Designing a nanobody against Kordia DsbH

The nanobody covers a patch of the disulfide bond reductase DsbH from Kordia that centres on the end of a helix, the loop after it and a neighbouring strand. The patch mixes acidic, basic and hydrophobic side chains.

Target sequence: MKFFTTLVFSVFLLCNLHAQKEGKHVKTDSHNLRWYLDYQKAKKVSTELEKPMLLFFTGSDWCGACIELEKNYFSKSAFIKLAEKFVLVELDFPRNEKILRKDYIDDYMMLRKKYNAKGFPTVILLDDLGNVIGRVSGYRGKNTKRIYTNLIKAALEAIL

Starting nanobody sequence: QVKLQESGGGLVQPGESLTLSCAVSVRRFSKYTLGWYRQAPGKQREMVASISSGGSTNYLDSVKGRFTVSRDNTKNTVKLQMNSLKPEDTAIYYCNAGKQVDGISANYWGQGTQVTVSS

Structure prediction before any mutation:
């Protein structure tokens, strides 16, 4: 009897392709985008590279619209190609204190106040000097790709 | 705002020389790797020459010994001296400025300048 060991190997490889990693200052999502958790570090990188920033205000454990935005737009090539042009920052406001980013939450609260990010999700686009070059809020259902993509492209065009 | 502006392109005869220049509007020019790329009709863009922040150079094999890249950190310019030009050097030439920080890359491009070597 021949054993089917090859099939088990193939299944194991597929299960590991989408793992997310979270470090102290940055996480790498399942699409290999680097999301800064440390705003101060992200700001230094943005200034040094002369590269704009994207701020993502979210509530990872309670905001259904934020989860829908990540699932249905941030995971797609239309966003990923544009996102490569930015230094990405995730500003998470969870309800569960066990996942609260205690080292960064004071910066997150300051940024929420500064940019008046009252509703979630909110995306703020900044140039490398910290000026607002675009903003968009909410999950827009079937219009999400069009609205977000057009806003992000317009913001990038404005700084050229 | 980062801007790159090429100049010095034109029409020349085989065996002649051209000097391309690129003015690079960045805040920390000395920290960038500068390069020249070219794209001929119907072909993919290819790297022609590069010069690192430390002054190290790299060349496409077909241009070695004919082309020389240089940088001037006081004028924020990168130049390509092109000697012994051949018809196969005909292309749009693009200036590039690149940098990487914390695993994040930035690459900036000029609009290009045409070089035509007639036969």
């Amino acid at each position: 009897m021949k054993f089917f060991t090859t099939l088990v190997f193939s299944v194991f490889l597929l299960c590991n392709l989408h793992a997310q990693k979270e470090g102290k200052h940055v996480k790498t999502d399942s699409h290999n985008l680097r999301w800064y958790l440390d705003y101060q570090k992200a700001k230094k990188v943005s200034t040094e590279l002369e590269k704009p920033m994207l701020l993502f205000f979210t509530g990872s454990d309670w905001c259904g619209a934020c989860i829908e935005l990540e699932k249905n737009y941030f995971s797609k090539s239309a966003f990923i190609k544009l996102a490569e042009k930015f230094v990405l920052v995730e500003l998470d406001f969870p309800r569960n204190e066990k996942i609260l980013r205690k080292d960064y939450i004071d910066d997150y609260m300051m940024l929420r106040k500064k940019y008046n990010a009252k509703g979630f999700p909110t995306v703020i686009l900044l140039d490398d000097l910290g000026n607002v070059i675009g903003r968009v809020s909410g999950y827009r259902g079937k219009n999400t790709k069009r609205i977000y993509t057009n806003l992000i492209k317009a913001a990038l065009e404005a700084i050229l | 705002q980062v801007k790159l502006q090429e100049s010095g392109g034109g029409l020349v005869q085989p065996g002649e020389s051209l000097t391309l220049s690129c003015a690079v509007s960045v805040r920390r020019f000395s920290k960038y790797t500068l390069g020249w790329y070219r794209q001929a009709p119907g072909k993919q863009r290819e790297m022609v020459a590069s010069i690192s922040s430390g002054g190290s150079t790299n060349y496409l094999d077909s241009v070695k010994g004919r082309f020389t890249v240089s940088r001037d950190n006081t004028k924020n310019t990168v130049k390509l001296q092109m000697n012994s030009l051949k018809p196969e050097d005909t292309a749009i030439y693009y200036c590039n400025a690149g940098k990487q920080v914390d695993g994040i890359s930035a690459n900036y491009w000029g609009q290009g300048t045409q070089v035509t070597v007639s036969s």

Numbering is sequential along each chain, without an antibody scheme. Every structure here is modelled, and every effect on binding is a computational judgement of that model, not a measurement.

At the start, the binder's CDR1 loop faces target Glu48, Glu50 and Asp128, while CDR3 lies across target Val45 and Leu49 and reaches Arg34, Tyr36, Lys41 and Lys51. All replacements are in the binder. Each design is compared with the parent, meaning the best design so far.

1. Problem: Is this binder improved by Arg28 to Phe in CDR1, with Lys99 to Met and Asp102 to Trp in CDR3? Solution: It appears not; predicted binding worsens greatly, and the parent stays. In the parent, Arg28 and Lys99 form salt bridges with target Glu48, and Asp102 with target Arg34 and Lys41. The new design cannot be placed reliably. Losing those charge pairs is a plausible cause, but no single replacement can be blamed.

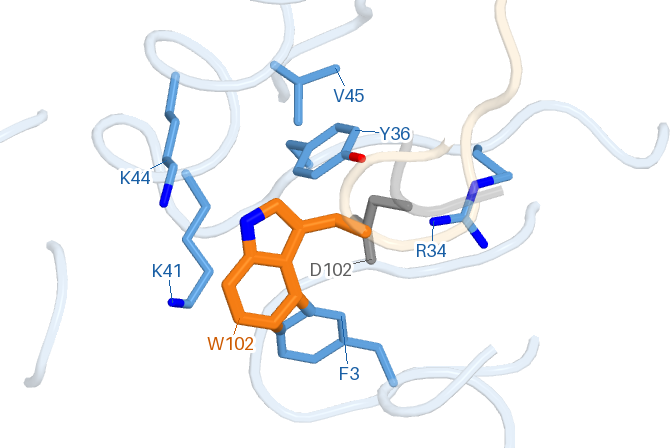
Asp102 to Trp near target Arg34, Tyr36 and Lys41, with the old side chain gray, the new one orange and target residues blue. These views use one predicted model apiece and draw its polar contacts as dashes; the text goes by what most predictions agree on, which may be fewer bonds.

2. Problem: Imagine a binder that differs from the parent only by Tyr32 to Lys in CDR1. How would its affinity compare? Solution: Predicted affinity is much lower, and the replacement is dropped. Tyr32 hydrogen bonds to target Glu50. Lysine might seem a natural partner for that acid, yet no dependable binding arrangement emerges. The position may need something the aromatic ring supplies.

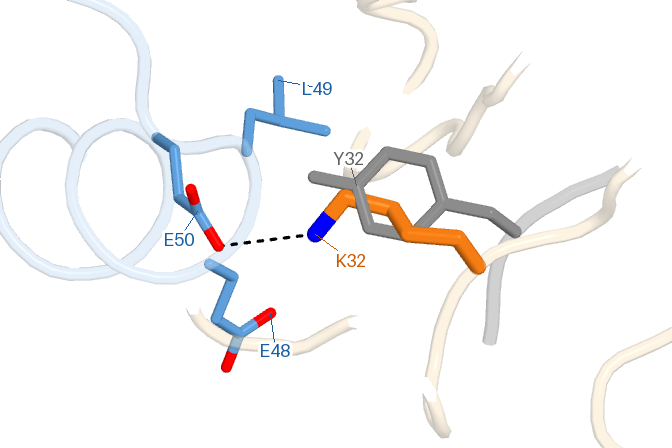
Tyr32 to Lys beside target Glu48, Leu49 and Glu50.

3. Problem: If we introduce Ser105 to Ala in CDR3, should the binder improve? Solution: No, expect no meaningful change; the parent stays. Both residues hydrogen bond to target Lys51 through their own backbone, which probably makes the serine hydroxyl dispensable.

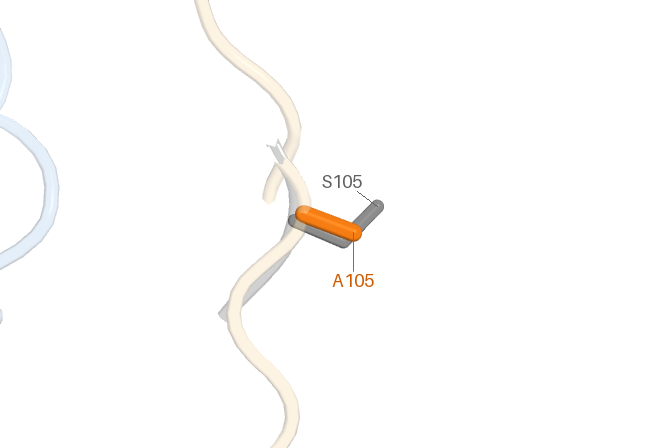
Ser105 to Ala, with no target residue close enough to be drawn.

4. Problem: Is this binder improved by Ile104 to Glu in CDR3? Solution: It appears so; predicted binding improves, and this becomes the parent. Ile104 rests against target Arg34, Tyr36, Val45 and Leu49. Glutamate keeps the Tyr36 and Val45 contacts and adds salt bridges to Arg34 and Lys51, suggesting that an acid makes better use of these basic neighbours. Binder Asp102 also gains a backbone hydrogen bond to target Tyr36 and contact with Val45.

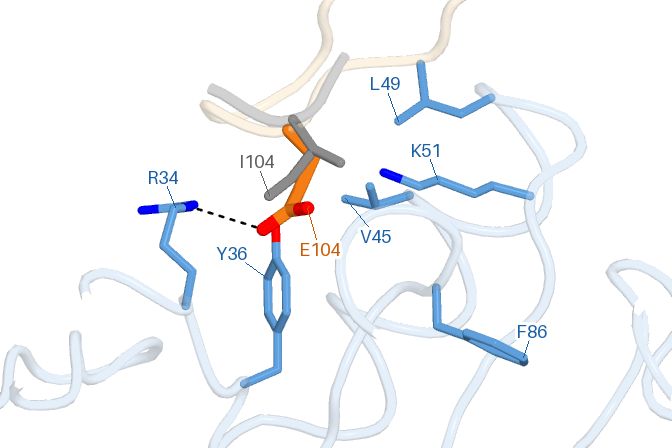
Ile104 to Glu among target Arg34, Tyr36, Val45 and Lys51.

5. Problem: Imagine the parent with Tyr32 to Val, Asp102 to Glu and Glu104 to Gln. How would its affinity compare? Solution: It is predicted to be far lower, so none is kept. Val32 has no stable hold on the target. Glu102 retains only the salt bridge to target Lys41, losing Arg34, Tyr36 and Val45. Neutral Gln104 hydrogen bonds to target Arg34 but forms neither of the old salt bridges. Binder Ser105 and Ala106 lose their contacts too, and the causes cannot be separated.

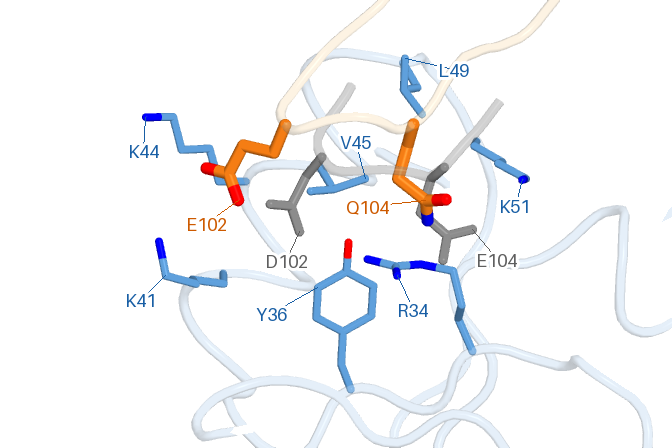
Glu104 to Gln and Asp102 to Glu near target Arg34, Tyr36, Lys41 and Lys51.

6. Problem: If we introduce Ser105 to Ala now that Glu104 is present, should the binder improve? Solution: No, expect about the same binding, and the parent stands. The binder shifts on the target, but the backbone hydrogen bond to target Lys51 survives, again suggesting that the hydroxyl matters little.

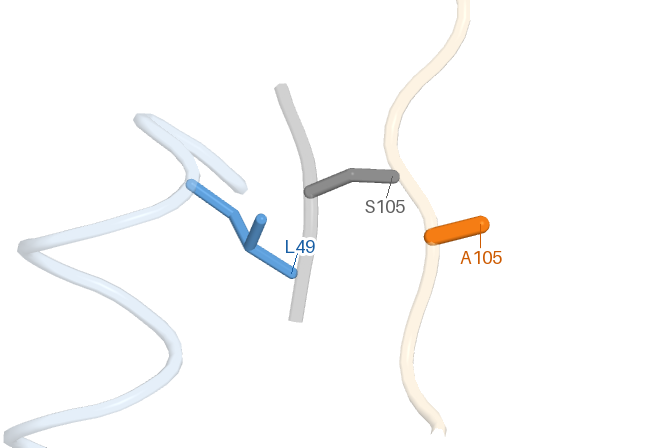
Ser105 to Ala near target Leu49.

7. Problem: Is this binder improved by Tyr32 to Phe, with Val101 to Glu and Glu104 to Gly in CDR3? Solution: It appears not; predicted binding falls sharply, and the design is set aside. It has no trustworthy modelled position, so we can only reason from the parent. Phenylalanine lacks the hydroxyl for target Glu50, Glu101 would put an acid beside target Glu48 and Leu49, and glycine cannot bridge to target Arg34 and Lys51. Any of these could contribute.

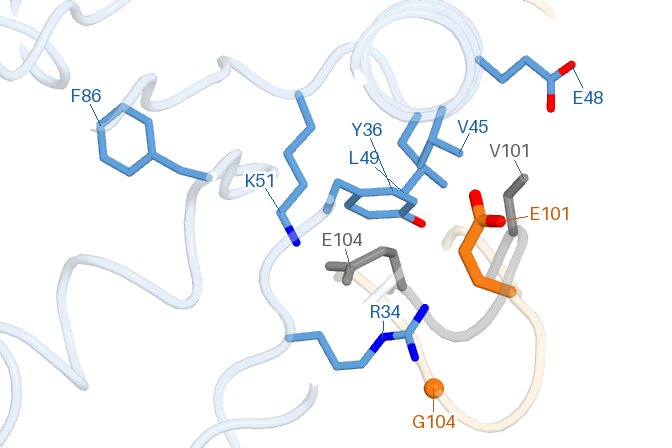
Glu104 to Gly and Val101 to Glu, overlaid on the parent's pose near target Arg34, Glu48, Leu49 and Lys51.

8. Problem: Imagine the parent with Lys99 to Arg, Gln100 to Arg and Ser105 to Ala, all in CDR3. How would its affinity compare? Solution: Predicted affinity is higher, and all three carry forward. Arg99 keeps lysine's hydrogen bond to the target Glu48 backbone and its Leu49 contact, and now also lies against Glu48 and forms a salt bridge with it. Position 100 only grazes target Leu49 before and after, and Ala105 keeps its backbone bond. Binder Asp102 gains target His25 but loses its Lys41 salt bridge, while Val101 loses contact with target Glu48. Since Ala105 alone is neutral, the arginines are the likelier cause, though neither is tested separately.

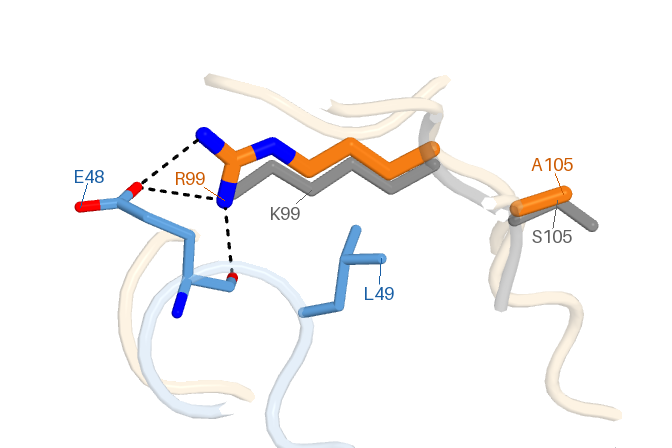
Lys99 to Arg and Ser105 to Ala beside target Glu48 and Leu49.

9. Problem: If we introduce Arg28 to His in CDR1, with Val101 to Ala and Tyr108 to Leu in CDR3, should the binder improve? Solution: No, expect a decline; the parent remains. His28 merely brushes target Glu48, where arginine makes a salt bridge. Leu108 loses tyrosine's hydrogen bonds to the backbone of target Leu49 and Glu50, while Ala101 still meets Leu49. Elsewhere, binder Tyr32 loses target Glu50 and Asp102 loses target His25. Added salt bridges, from binder Lys3 to target Glu50 and binder Asp102 to target Lys41, apparently do not compensate.

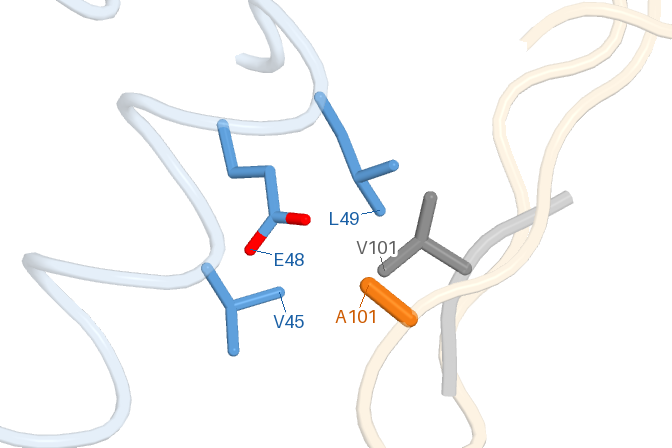
Val101 to Ala near target Val45, Glu48 and Leu49.

10. Problem: Is this binder improved by Tyr32 to Trp? Solution: It appears so; modelled binding strengthens, giving a new parent. The hydrogen bond to target Glu50 goes, and the larger ring settles against target Leu49. Together with the lysine result, this suggests that aromatic bulk is worth more here than a polar partner for Glu50.

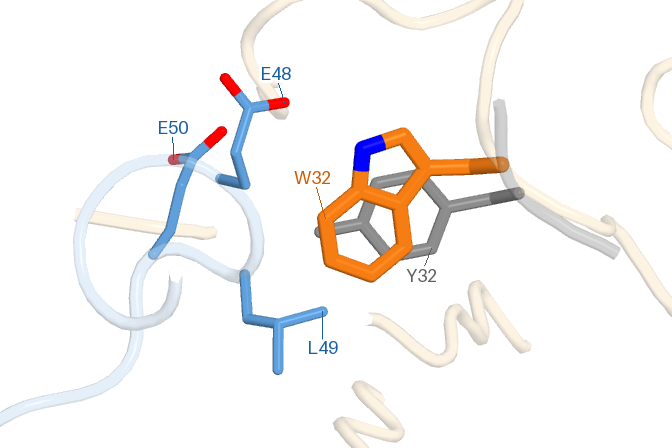
Tyr32 to Trp beside target Glu48, Leu49 and Glu50.

11. Problem: Imagine changing only Asp102 to Glu. How would affinity compare? Solution: Computed affinity is much lower, so aspartate stays. Asp102 hydrogen bonds to target His25 and Tyr36, forms a salt bridge with Arg34, and bonds through its backbone to Arg34 and Tyr36. Glutamate trades this network for salt bridges to target Lys41 and Lys44 and contact with Val45. Binder Glu104 also loses its bridge to target Lys51. The charge is unchanged, so the extra carbon probably spoils the fit.

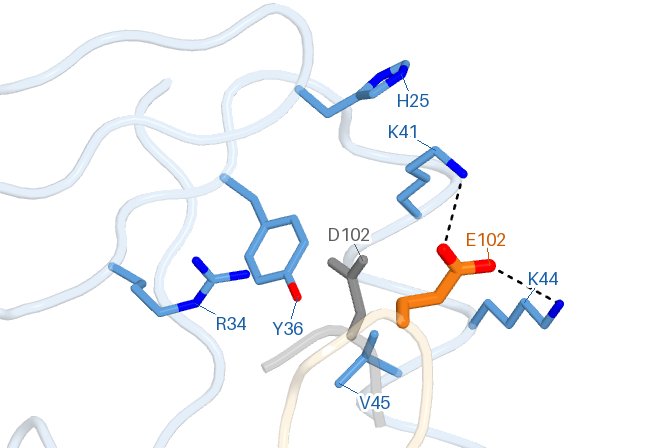
Asp102 to Glu among target His25, Arg34, Tyr36, Lys41 and Lys44.

12. Problem: If we introduce Arg27 to Glu in CDR1, should the binder improve? Solution: No, expect a steep decline; arginine is retained. Arg27 forms salt bridges with target Glu50 and Asp128 and hydrogen bonds to the Thr47 backbone. Glu27 makes no lasting contact, and the binder sits differently, plausibly because those target acids repel it.

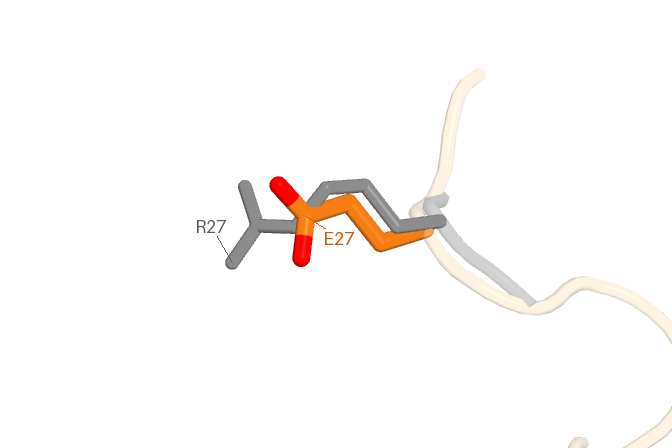
Arg27 to Glu, with the parent overlaid on the new pose and no target residue close enough to be drawn.

13. Problem: Is this binder improved by Asp102 to Arg? Solution: It appears not; predicted binding is far worse, and the parent stays. The model finds no convincing complex. A long, positive side chain is unlikely to reproduce aspartate's bonds to target His25 and Tyr36, and may be repelled by Arg34.

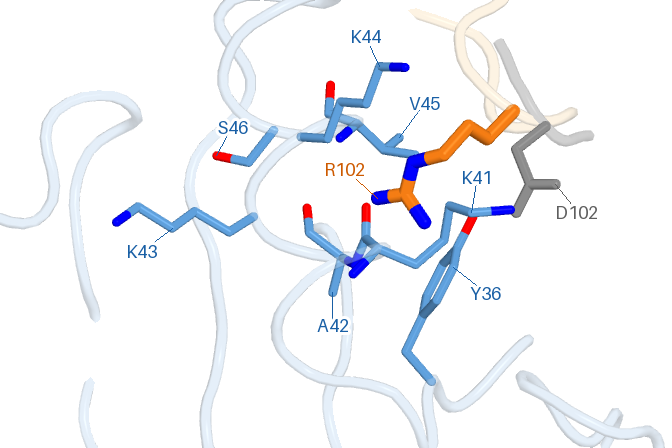
Asp102 to Arg, overlaid on the parent's pose near target Tyr36, Lys41, Lys44 and Val45.

14. Problem: Imagine the parent with only Glu104 to Lys. How would its affinity compare? Solution: Much lower affinity is predicted, and glutamate stays. Glu104 pairs with target Arg34 and Lys51, so lysine would bring like charges together. Repulsion is a reasonable inference, though the new placement is too uncertain to show it.

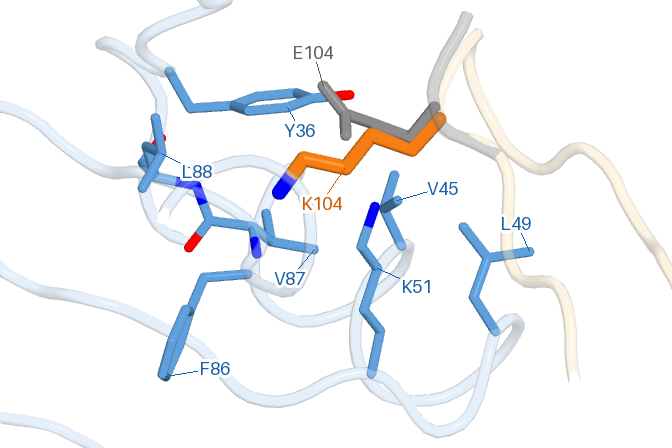
Glu104 to Lys, overlaid on the parent's pose near target Tyr36, Val45, Leu49 and Lys51.

15. Problem: If we introduce Arg27 to Gly, with Glu104 to Ile and Ala106 to Ser in CDR3, should the binder improve? Solution: No, expect a large decline; none is kept. Gly27 retains only a backbone hydrogen bond to target Glu50. Ile104 nestles against the target but forms no salt bridges, reversing design 4. Ser106 touches target Leu49 as alanine does, and binder Asp102 loses its hydrogen bond to target His25. The lost charge pairs are the likeliest explanation, though their shares are unknown.

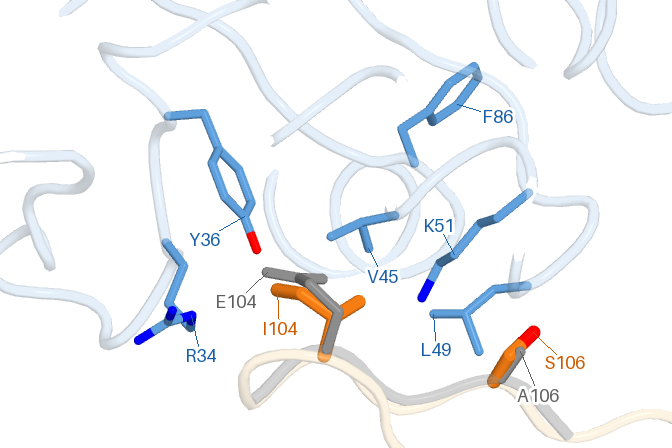
Glu104 to Ile and Ala106 to Ser near target Arg34, Tyr36, Leu49 and Lys51.

The best overall is design 10, which carries Tyr32 to Trp, Lys99 to Arg, Gln100 to Arg, Ile104 to Glu and Ser105 to Ala. Its interface is confidently modelled, and its predicted binding is far better than that of the starting nanobody.

Final sequence: QVKLQESGGGLVQPGESLTLSCAVSVRRFSKWTLGWYRQAPGKQREMVASISSGGSTNYLDSVKGRFTVSRDNTKNTVKLQMNSLKPEDTAIYYCNAGRRVDGEAANYWGQGTQVTVSS

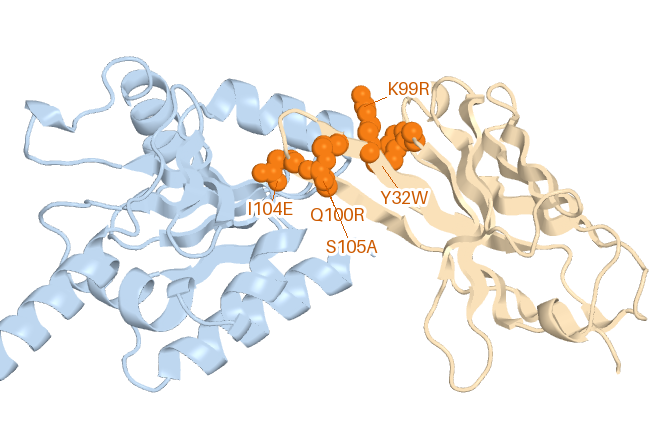
The final complex, with the target pale blue, the binder pale orange and side chains that differ from the start as orange spheres.

The predictions favor a binder that matches charge locally. On the acidic side, they favor arginine at binder position 27 for target Glu50 and Asp128. Arginines at 28 and 99 pair with target Glu48, though these are only tested alongside other replacements. On the basic side, they favor a short aspartate at 102 for target His25, Arg34 and Tyr36, and glutamate at 104 for target Arg34 and Lys51.

Between these regions, the favored design covers target Leu49 with Trp32, supported by Val101 and Ala106, while binder Tyr108 bonds to the nearby target backbone. Position 105 accepts serine or alanine. The predictions argue against reversing the charge at 27, 102 or 104, putting lysine at 32, or lengthening Asp102 by even one carbon.